The target is a glycosyltransferase family 1 protein.

Target sequence: MDVLILNWRGPNDPLAGGSETYLMEVAKRLSSKYRITLVCRRPKGLPKEEVVDGVRVVRVGGQYTVYLRAALEYMKRGADFVIDNINGIPFFTPLYVRKPKLAIIHHLAREIFFLELPYPLAVVGWLAENSIPFIYRKVKFGVVS

Starting minibinder sequence: GLNELISKQIEIHKQLVEIAKKKGEKEEAEIFEDVIKLMEKAKNKEVTMEDVEELVKKLDGHPEVAEYALLGILLVIAAIKD

Computed backbone of the complex, before any changes:
Amino acid sequence: MDVLILNWRGPNDPLAGGSETYLMEVAKRLSSKYRITLVCRRPKGLPKEEVVDGVRVVRVGGQYTVYLRAALEYMKRGADFVIDNINGIPFFTPLYVRKPKLAIIHHLAREIFFLELPYPLAVVGWLAENSIPFIYRKVKFGVVS
Amino acid sequence: GLNELISKQIEIHKQLVEIAKKKGEKEEAEIFEDVIKLMEKAKNKEVTMEDVEELVKKLDGHPEVAEYALLGILLVIAAIKD
Repeated sequence: MDVLILNWRGPNDPLAGGSETYLMEVAKRLSSKYRITLVCRRPKGLPKEEVVDGVRVVRVGGQYTVYLRAALEYMKRGADFVIDNINGIPFFTPLYVRKPKLAIIHHLAREIFFLELPYPLAVVGWLAENSIPFIYRKVKFGVVS
Repeated sequence: GLNELISKQIEIHKQLVEIAKKKGEKEEAEIFEDVIKLMEKAKNKEVTMEDVEELVKKLDGHPEVAEYALLGILLVIAAIKD
């Protein structure tokens, strides 16, 4: 069984935090039973691909293009099951993944958009985020605090 | 449906083009226009994955554009999958 995990940061990412530590701990345990691939962004100095604790790490794109390039990576590689980690911006996997999937909510970026953008752009970002409940309405969720 | 979501994204991107033009961000405005064209192709069922890949390459070096165009481009990918 091939499991594809999407998260915007991966192991050794300088911005990695508690959610990445938790993710890698779960992925490590699953890798004894399943073929696990993690797709994440590529910080400077990190390899495009490597194996970390039995998990294949595939690094694509930057801070925002990772979400687009992860979709392209899924389209090329396929998977039997997809784990969609929402830590700010979602990967919107219900749009392009027909296989079974689980969305894990670490954090939604709604408040961050309003704090970091000029007023007109913050309204646009808010409108984009309110599409999440509609797009994900048929997806099973896990929540991590 | 999907075409309605794409139409909403087109209207948002038309505003993003005008905002970028007012800021003197000519290259960003042009990329937003390219996203609109991609979404129009998707509504007409004329879009290909190659079209999407070419646009995503233009987003390299333009993180703010990528952030705002994200949902629109993913809806195009969804339209190709349909």

All structures and effects reported here come from computational prediction, not from measurement.

Imagine the starting binder with only Lys81→Ala. How would its affinity compare? This lysine, at the end of the binder's helix 4, rests against the target's Met75, Tyr96 and Arg98.

Result: higher predicted affinity, so this design becomes the template, the best so far, on which later steps build. Alanine keeps Met75 and Tyr96, and the binder's Glu53 gains a salt bridge to target Lys76. Removing a positive charge beside Arg98 may relieve repulsion.

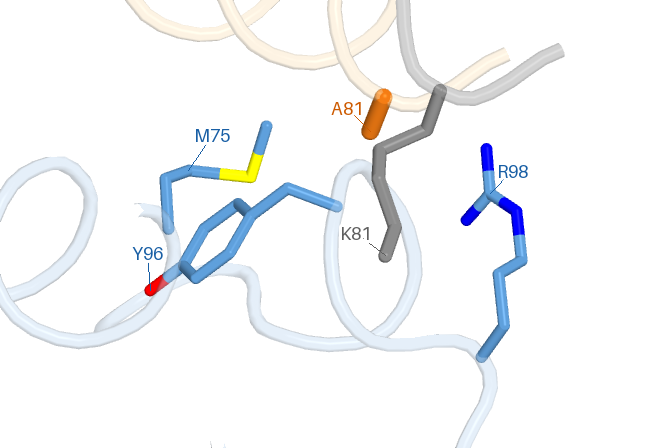
Lys81→Ala beside target Met75, Tyr96 and Arg98, with the old side chain gray, the new one orange and target residues blue. Dashes in these pictures mark polar contacts in a single prediction; a bond that most other predictions lack is treated as absent in the text.

What consequence does Ala66→Arg have for binding? This helix 4 alanine just grazes the target's Tyr64 and Thr65.

Result: predicted binding becomes much weaker, and the template stays. The model cannot place the binder reliably. Arginine may be too large here, or be repelled by the target's Arg69.

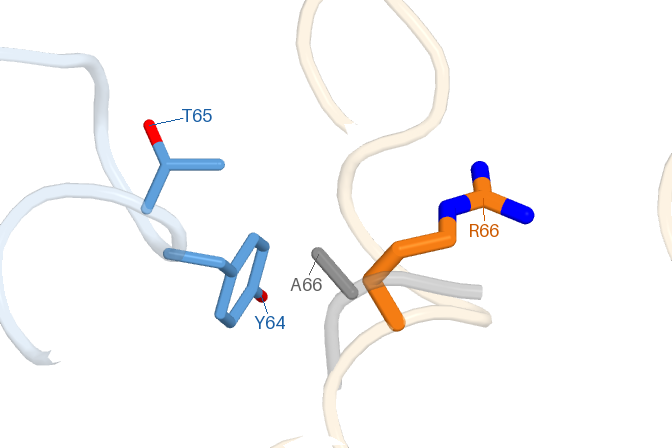
Ala66→Arg with target Tyr64 and Thr65.

Is binding lost with Glu53→Lys? The glutamate, on the binder's helix 3, pairs with target Lys76.

Result: yes, predicted binding declines, so Glu53 stays. The salt bridge is gone and the lysine only brushes target Leu72, probably because like charges now face each other.

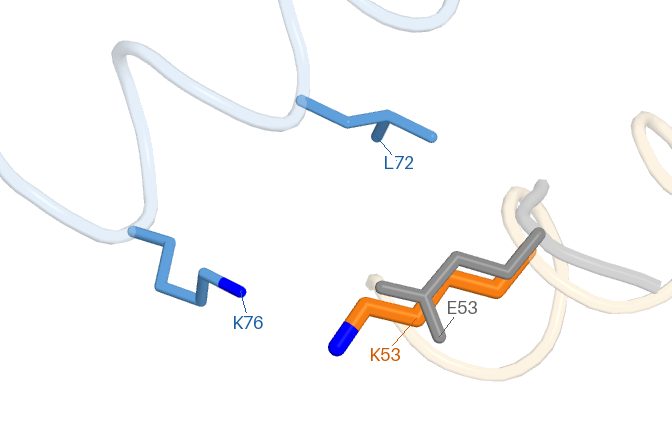
Glu53→Lys with target Leu72 and Lys76.

How would a binder differing from the template only by Leu70→Asn compare? This helix 4 leucine lies against the target's Tyr67 and Leu68.

Result: much lower predicted affinity, and the substitution is dropped. Asparagine still meets Leu68 and hydrogen-bonds to the backbone of target Tyr64, but loses Tyr67, while contacts shift elsewhere. One hydrogen bond apparently cannot replace hydrophobic packing on this patch.

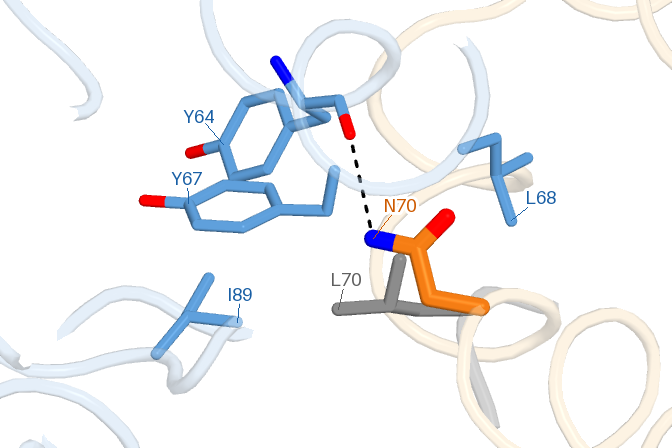
Leu70→Asn with target Tyr64, Tyr67, Leu68 and Ile89.

What does Ala66→Lys + Glu67→Tyr + Leu70→Tyr + Leu71→Met do to binding? On the target, Ala66 skims Tyr64 and Thr65, Glu67 leans on Tyr64, Leu70 meets Tyr67 and Leu68, and Leu71 grazes Leu95 and Ala128.

Result: predicted binding becomes much weaker, and none is kept. No dependable bound arrangement emerges. Lysine at 66 echoes the earlier arginine, but the four effects cannot be separated.

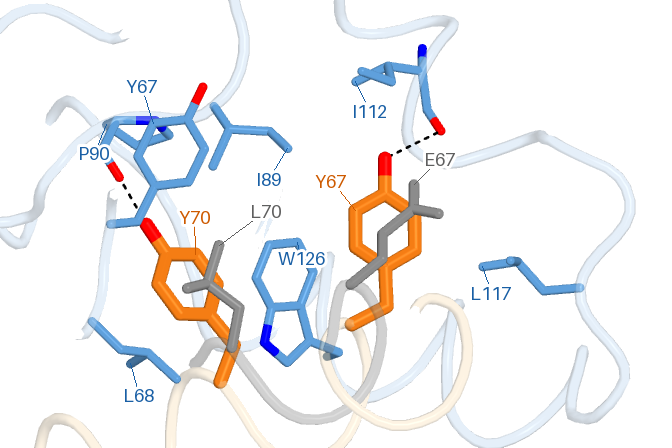
Leu70→Tyr and Glu67→Tyr, with target residues including Tyr67, Leu68, Ile89 and Trp126.

Is binding lost with Ala81→Trp? The alanine sits against target Met75 and Tyr96.

Result: yes, predicted binding falls sharply, so alanine stays. Tryptophan adds contact with target Arg98 and a hydrogen bond to the Tyr96 backbone, yet the binder's Met49 and Ile77 lose target Leu72, and the Glu53 salt bridge breaks. Bulk here may push the neighboring interface out of place.

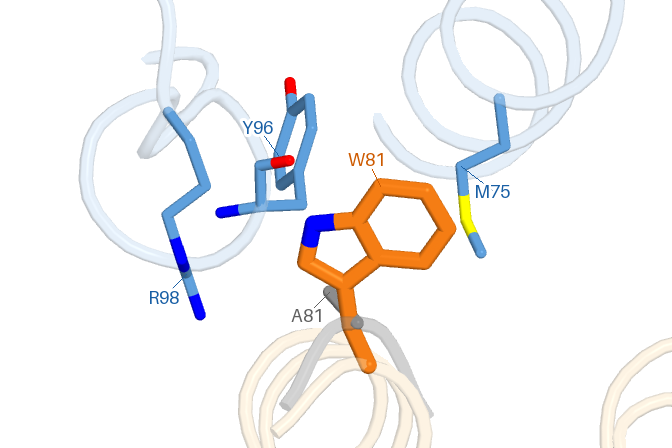
Ala81→Trp with target Met75, Tyr96 and Arg98.

Imagine the template with only Leu71→Phe. How would its affinity compare? This helix 4 leucine makes only glancing contact with target Leu95 and Ala128.

Result: higher predicted affinity, and Phe71 joins the template. The ring settles against the target's Phe92 and Ile135, probably filling hydrophobic space that leucine left open.

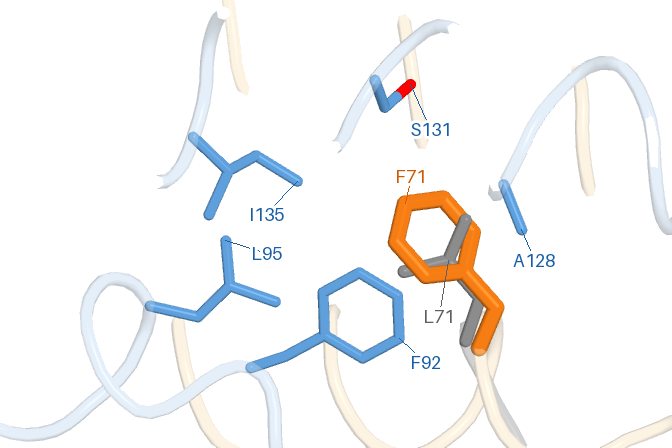
Leu71→Phe with target Phe92, Leu95, Ala128, Ser131 and Ile135.

What consequence does Ile19→Glu have? In the template, this helix 1 isoleucine has no consistent contact with the target.

Result: essentially none for predicted binding, and the template stays. Glutamate finds no lasting partner either, which likely explains why the charge is tolerated.

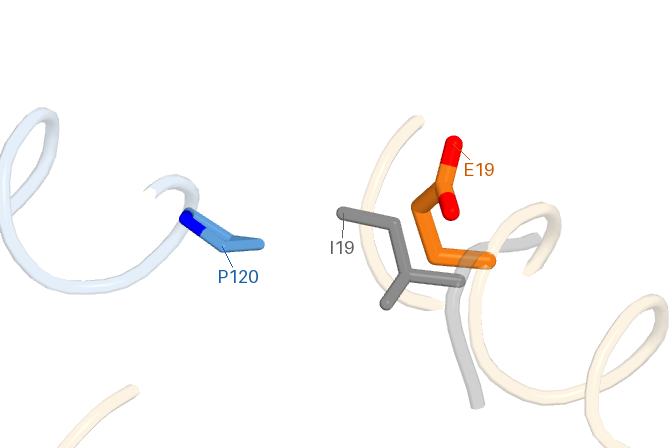
Ile19→Glu near target Pro120.

Is binding lost with Met49→Ile? This helix 3 methionine covers target Leu72 and Met75.

Result: no, predicted binding is preserved, though with no clear gain Met49 stays. Isoleucine covers the same pair, so one nonpolar side chain seems to stand in for the other.

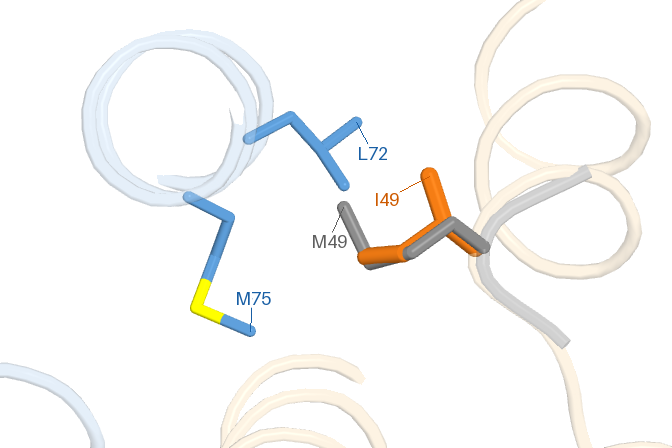
Met49→Ile with target Leu72 and Met75.

How would affinity compare with only Leu70→Ile? The leucine still rests on target Tyr67 and Leu68.

Result: comparable predicted affinity, and the template is unchanged. Isoleucine keeps Tyr67 and trades Leu68 for the target's Tyr64 and Ile89. Unlike asparagine, it keeps the site hydrophobic, which may matter more than its exact partners.

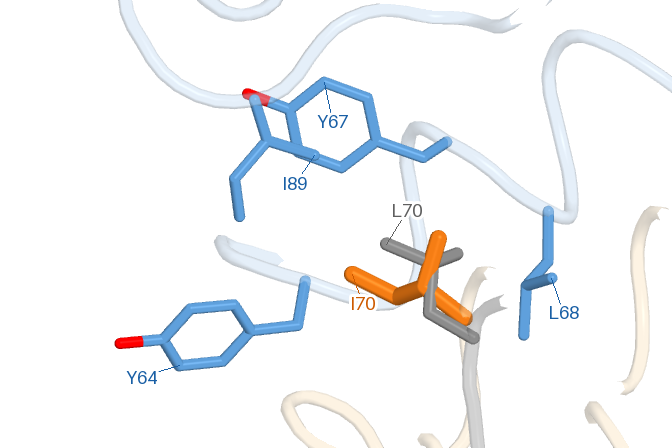
Leu70→Ile with target Tyr64, Tyr67, Leu68 and Ile89.

What does Ile12→Leu + Met49→Leu + Leu70→Met + Phe71→His do to binding? On the target, Ile12 of helix 1 contacts Val124, Met49 covers Leu72 and Met75, Leu70 meets Tyr67 and Leu68, and Phe71 engages Phe92 and Ile135.

Result: predicted binding becomes much weaker, and all four are discarded. Met70 adds Tyr64 and Ile89, but Leu12 loses Val124, Leu49 loses Leu72, and His71 leaves both partners for target Trp126. Lost hydrophobic packing is a plausible cause, though no substitution can be singled out.

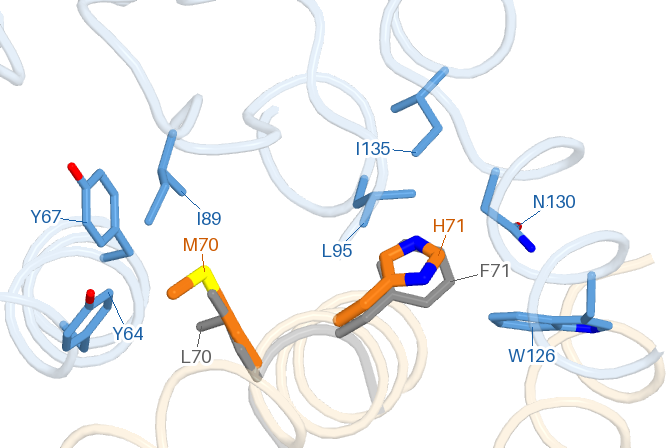
Leu70→Met and Phe71→His, with target residues including Tyr67, Ile89, Trp126 and Ile135.

Is binding lost with Glu53→Gln + Asp60→Glu + Glu67→Gln + Leu74→Gly? Here Glu53 touches target Leu72, Asp60 on helix 3 pairs with target Arg69, and on helix 4 Glu67 meets target Tyr64 while Leu74 contacts target Leu68 and Phe92.

Result: yes, predicted binding drops steeply, and the template stands. Glu60 keeps the salt bridge and Gln67 keeps Tyr64, but Gln53 and Gly74 scarcely reach the target. Glycine removes a hydrophobic side chain and tends to destabilize helices, making it a suspect, though it is not tested alone.

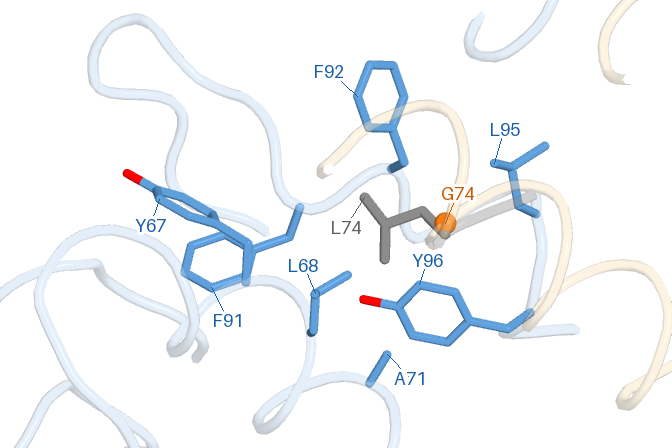
Leu74→Gly with target residues including Leu68, Phe92, Leu95 and Tyr96.

Imagine the template with only Pro63→Ala. How would it compare? The proline, early in helix 4, rests on target Tyr64.

Result: predicted affinity is roughly unchanged, and Pro63 stays. Alanine also reaches Tyr64, suggesting that the contact does not need proline's ring.

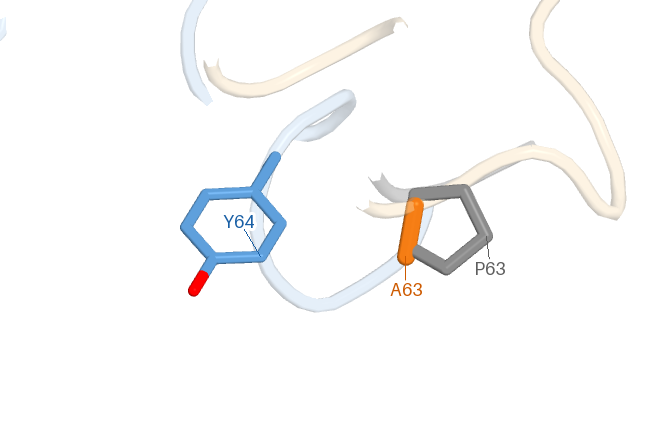
Pro63→Ala with target Tyr64.

What consequence does Asp82→Glu have? The aspartate, at the binder's C-terminus, only brushes target Arg98.

Result: predicted binding is about the same, so the template stays. Glutamate makes no persistent contact, and this tail probably contributes little with either acid.

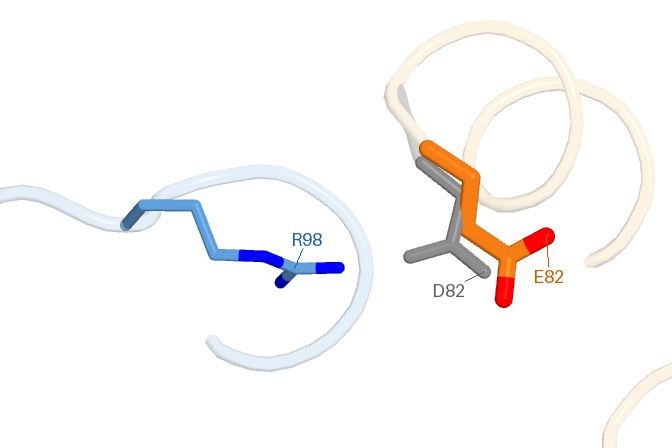
Asp82→Glu with target Arg98.

Is binding lost with Ala66→Gly + Glu67→Asp + Leu75→Ile + Ala81→Glu? On the target, Ala66 skims Tyr64 and Thr65, Glu67 meets Tyr64, Leu75 contacts Leu95, and Ala81 touches Met75 and Tyr96.

Result: yes, predicted binding declines greatly, and none is kept. The modelled placement is too uncertain for contacts to explain why. All four lie in helix 4 and generally favor helices less than the residues they replace, which may contribute.

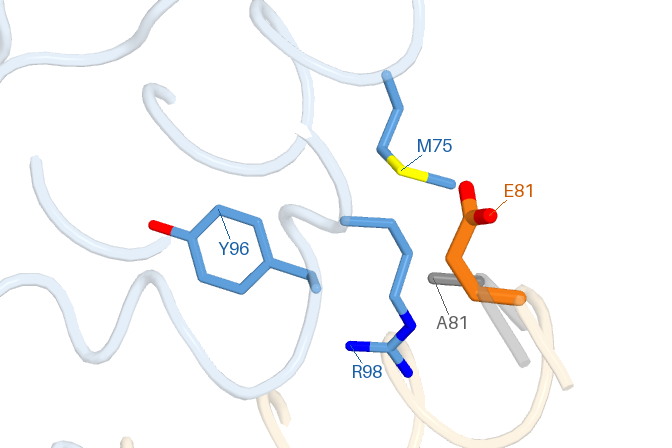
Ala81→Glu with target Met75, Tyr96 and Arg98.

How would affinity compare with Leu16→Phe + Tyr68→Asn + Leu70→Ile + Phe71→Leu? Leu16 on helix 1 and Tyr68 on helix 4 both touch target Leu121. Leu70 meets target Tyr67 and Leu68, and Phe71 meets target Phe92 and Ile135.

Result: comparable predicted affinity, and the template stays. Phe16 and Asn68 have no stable partners, Ile70 contacts target Tyr64, Tyr67 and Ile89, and Leu71 reaches target Phe92 and Asn130. The contacts do not explain why giving up Phe71 costs so little here; its advantage may depend on its surroundings.

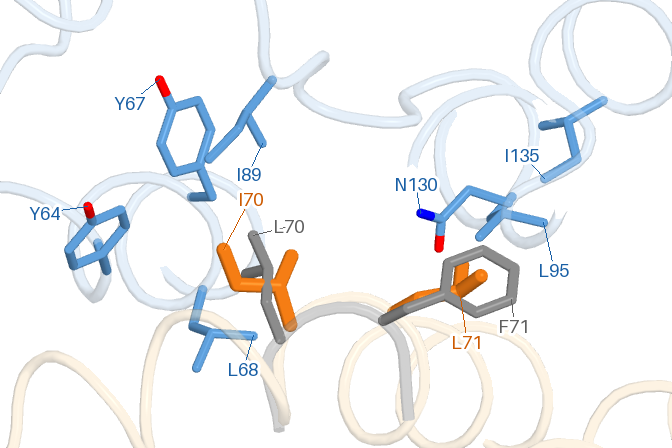
Leu70→Ile and Phe71→Leu, with target residues including Tyr67, Ile89, Asn130 and Ile135.

What does Leu16→Phe + Ile19→Glu + Lys57→Asp + Leu70→Ile do to binding? Leu16 touches target Leu121, Ile19 has no regular partner, Lys57 on helix 3 grazes target Arg69, and Leu70 meets target Tyr67 and Leu68.

Result: predicted binding becomes stronger, and all four enter the template. Asp57 forms a salt bridge with Arg69, Phe16 keeps Leu121, Glu19 skims target Tyr119, and Ile70 again contacts target Tyr64, Tyr67 and Ile89. The binder's Asp60 also gains a hydrogen bond to target Thr65. Since Glu19 and Ile70 were each neutral alone, the charge reversal at 57 is an appealing explanation, but it is not isolated.

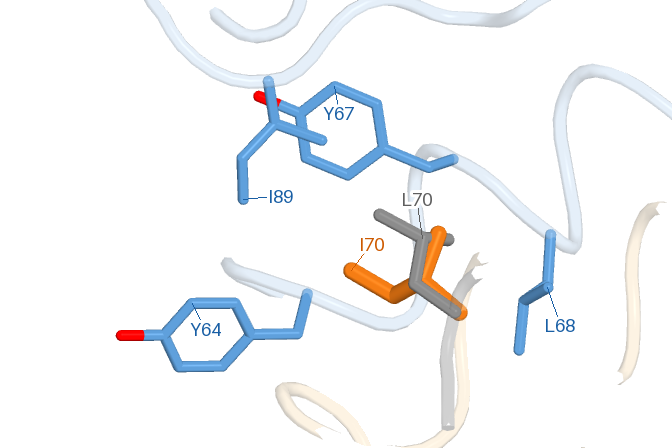
Leu70→Ile with target Tyr64, Tyr67, Leu68 and Ile89.

Is binding lost with Gln15→Val? This helix 1 glutamine lightly touches target Tyr119.

Result: no, predicted binding is preserved, and Gln15 stays. Valine has no sustained contact, suggesting that little was at stake on this edge.

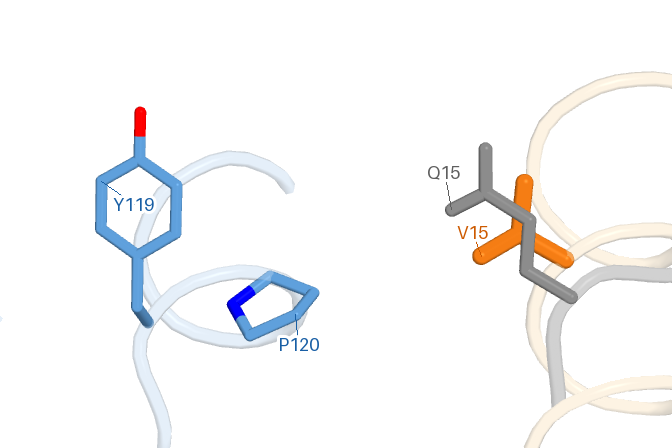
Gln15→Val with target Tyr119 and Pro120.

Imagine the template with only Met49→Trp. How would its affinity compare? The methionine still covers target Leu72 and Met75.

Result: comparable predicted affinity, and Met49 stays. Tryptophan covers the same pair, although the binder's Ile77 and Ala81 lose target Tyr96. As with isoleucine, the site seems to accept another hydrophobic shape without rewarding it.

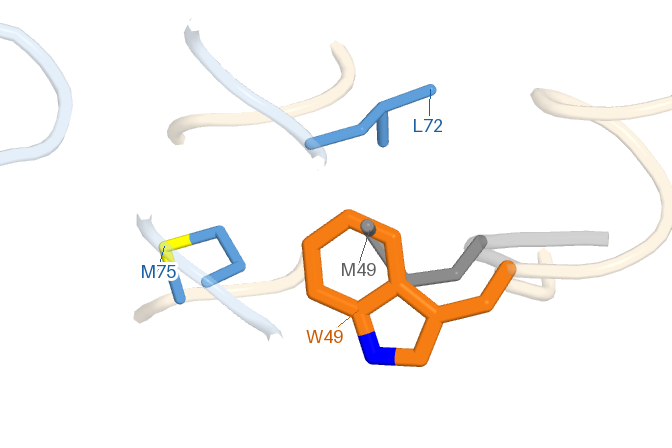
Met49→Trp with target Leu72 and Met75.

The best design overall carries Leu16→Phe + Ile19→Glu + Lys57→Asp + Leu70→Ile + Leu71→Phe + Lys81→Ala. It is predicted to bind far better than the start, with a confidently modelled interface.

Final sequence: GLNELISKQIEIHKQFVEEAKKKGEKEEAEIFEDVIKLMEKAKNKEVTMEDVEELVDKLDGHPEVAEYAIFGILLVIAAIAD

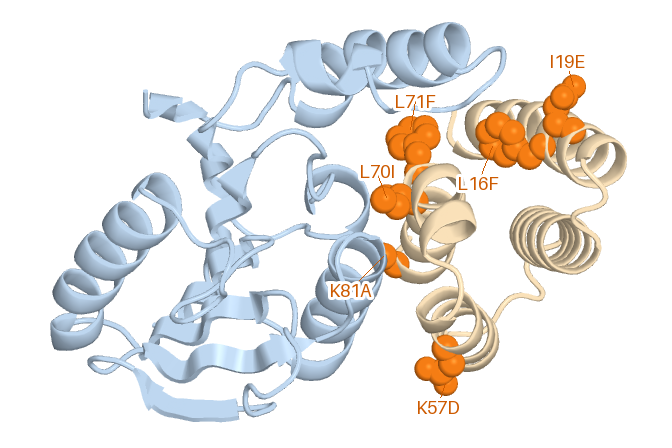
The whole final complex, with the target pale blue, the binder pale orange and side chains that differ from the start as orange spheres.

For this target, the predictions favor a hydrophobic face on the binder's helix 4. That means leucine or isoleucine at 70 against target Tyr67, and preferably phenylalanine at 71 against target Phe92 and Ile135. The binder's Ile73, Leu74, Leu75, Ile77 and Ala78 complete the face over target Leu68, Leu72, Phe92, Leu95 and Tyr96, though none is varied alone. Alanine is the best residue tried at both 66 and 81.

On helix 3, they favor acids facing the target's positive charges: Glu53 opposite Lys76, and Asp57 and Asp60 opposite Arg69. Position 49 accepts several hydrophobic side chains, and 15, 19, 63 and 82 tolerate the substitutions tried. The changes to avoid are a long positive side chain at 66, lysine at 53, a small polar residue at 70, bulk at 81 and, less certainly, glycine in helix 4.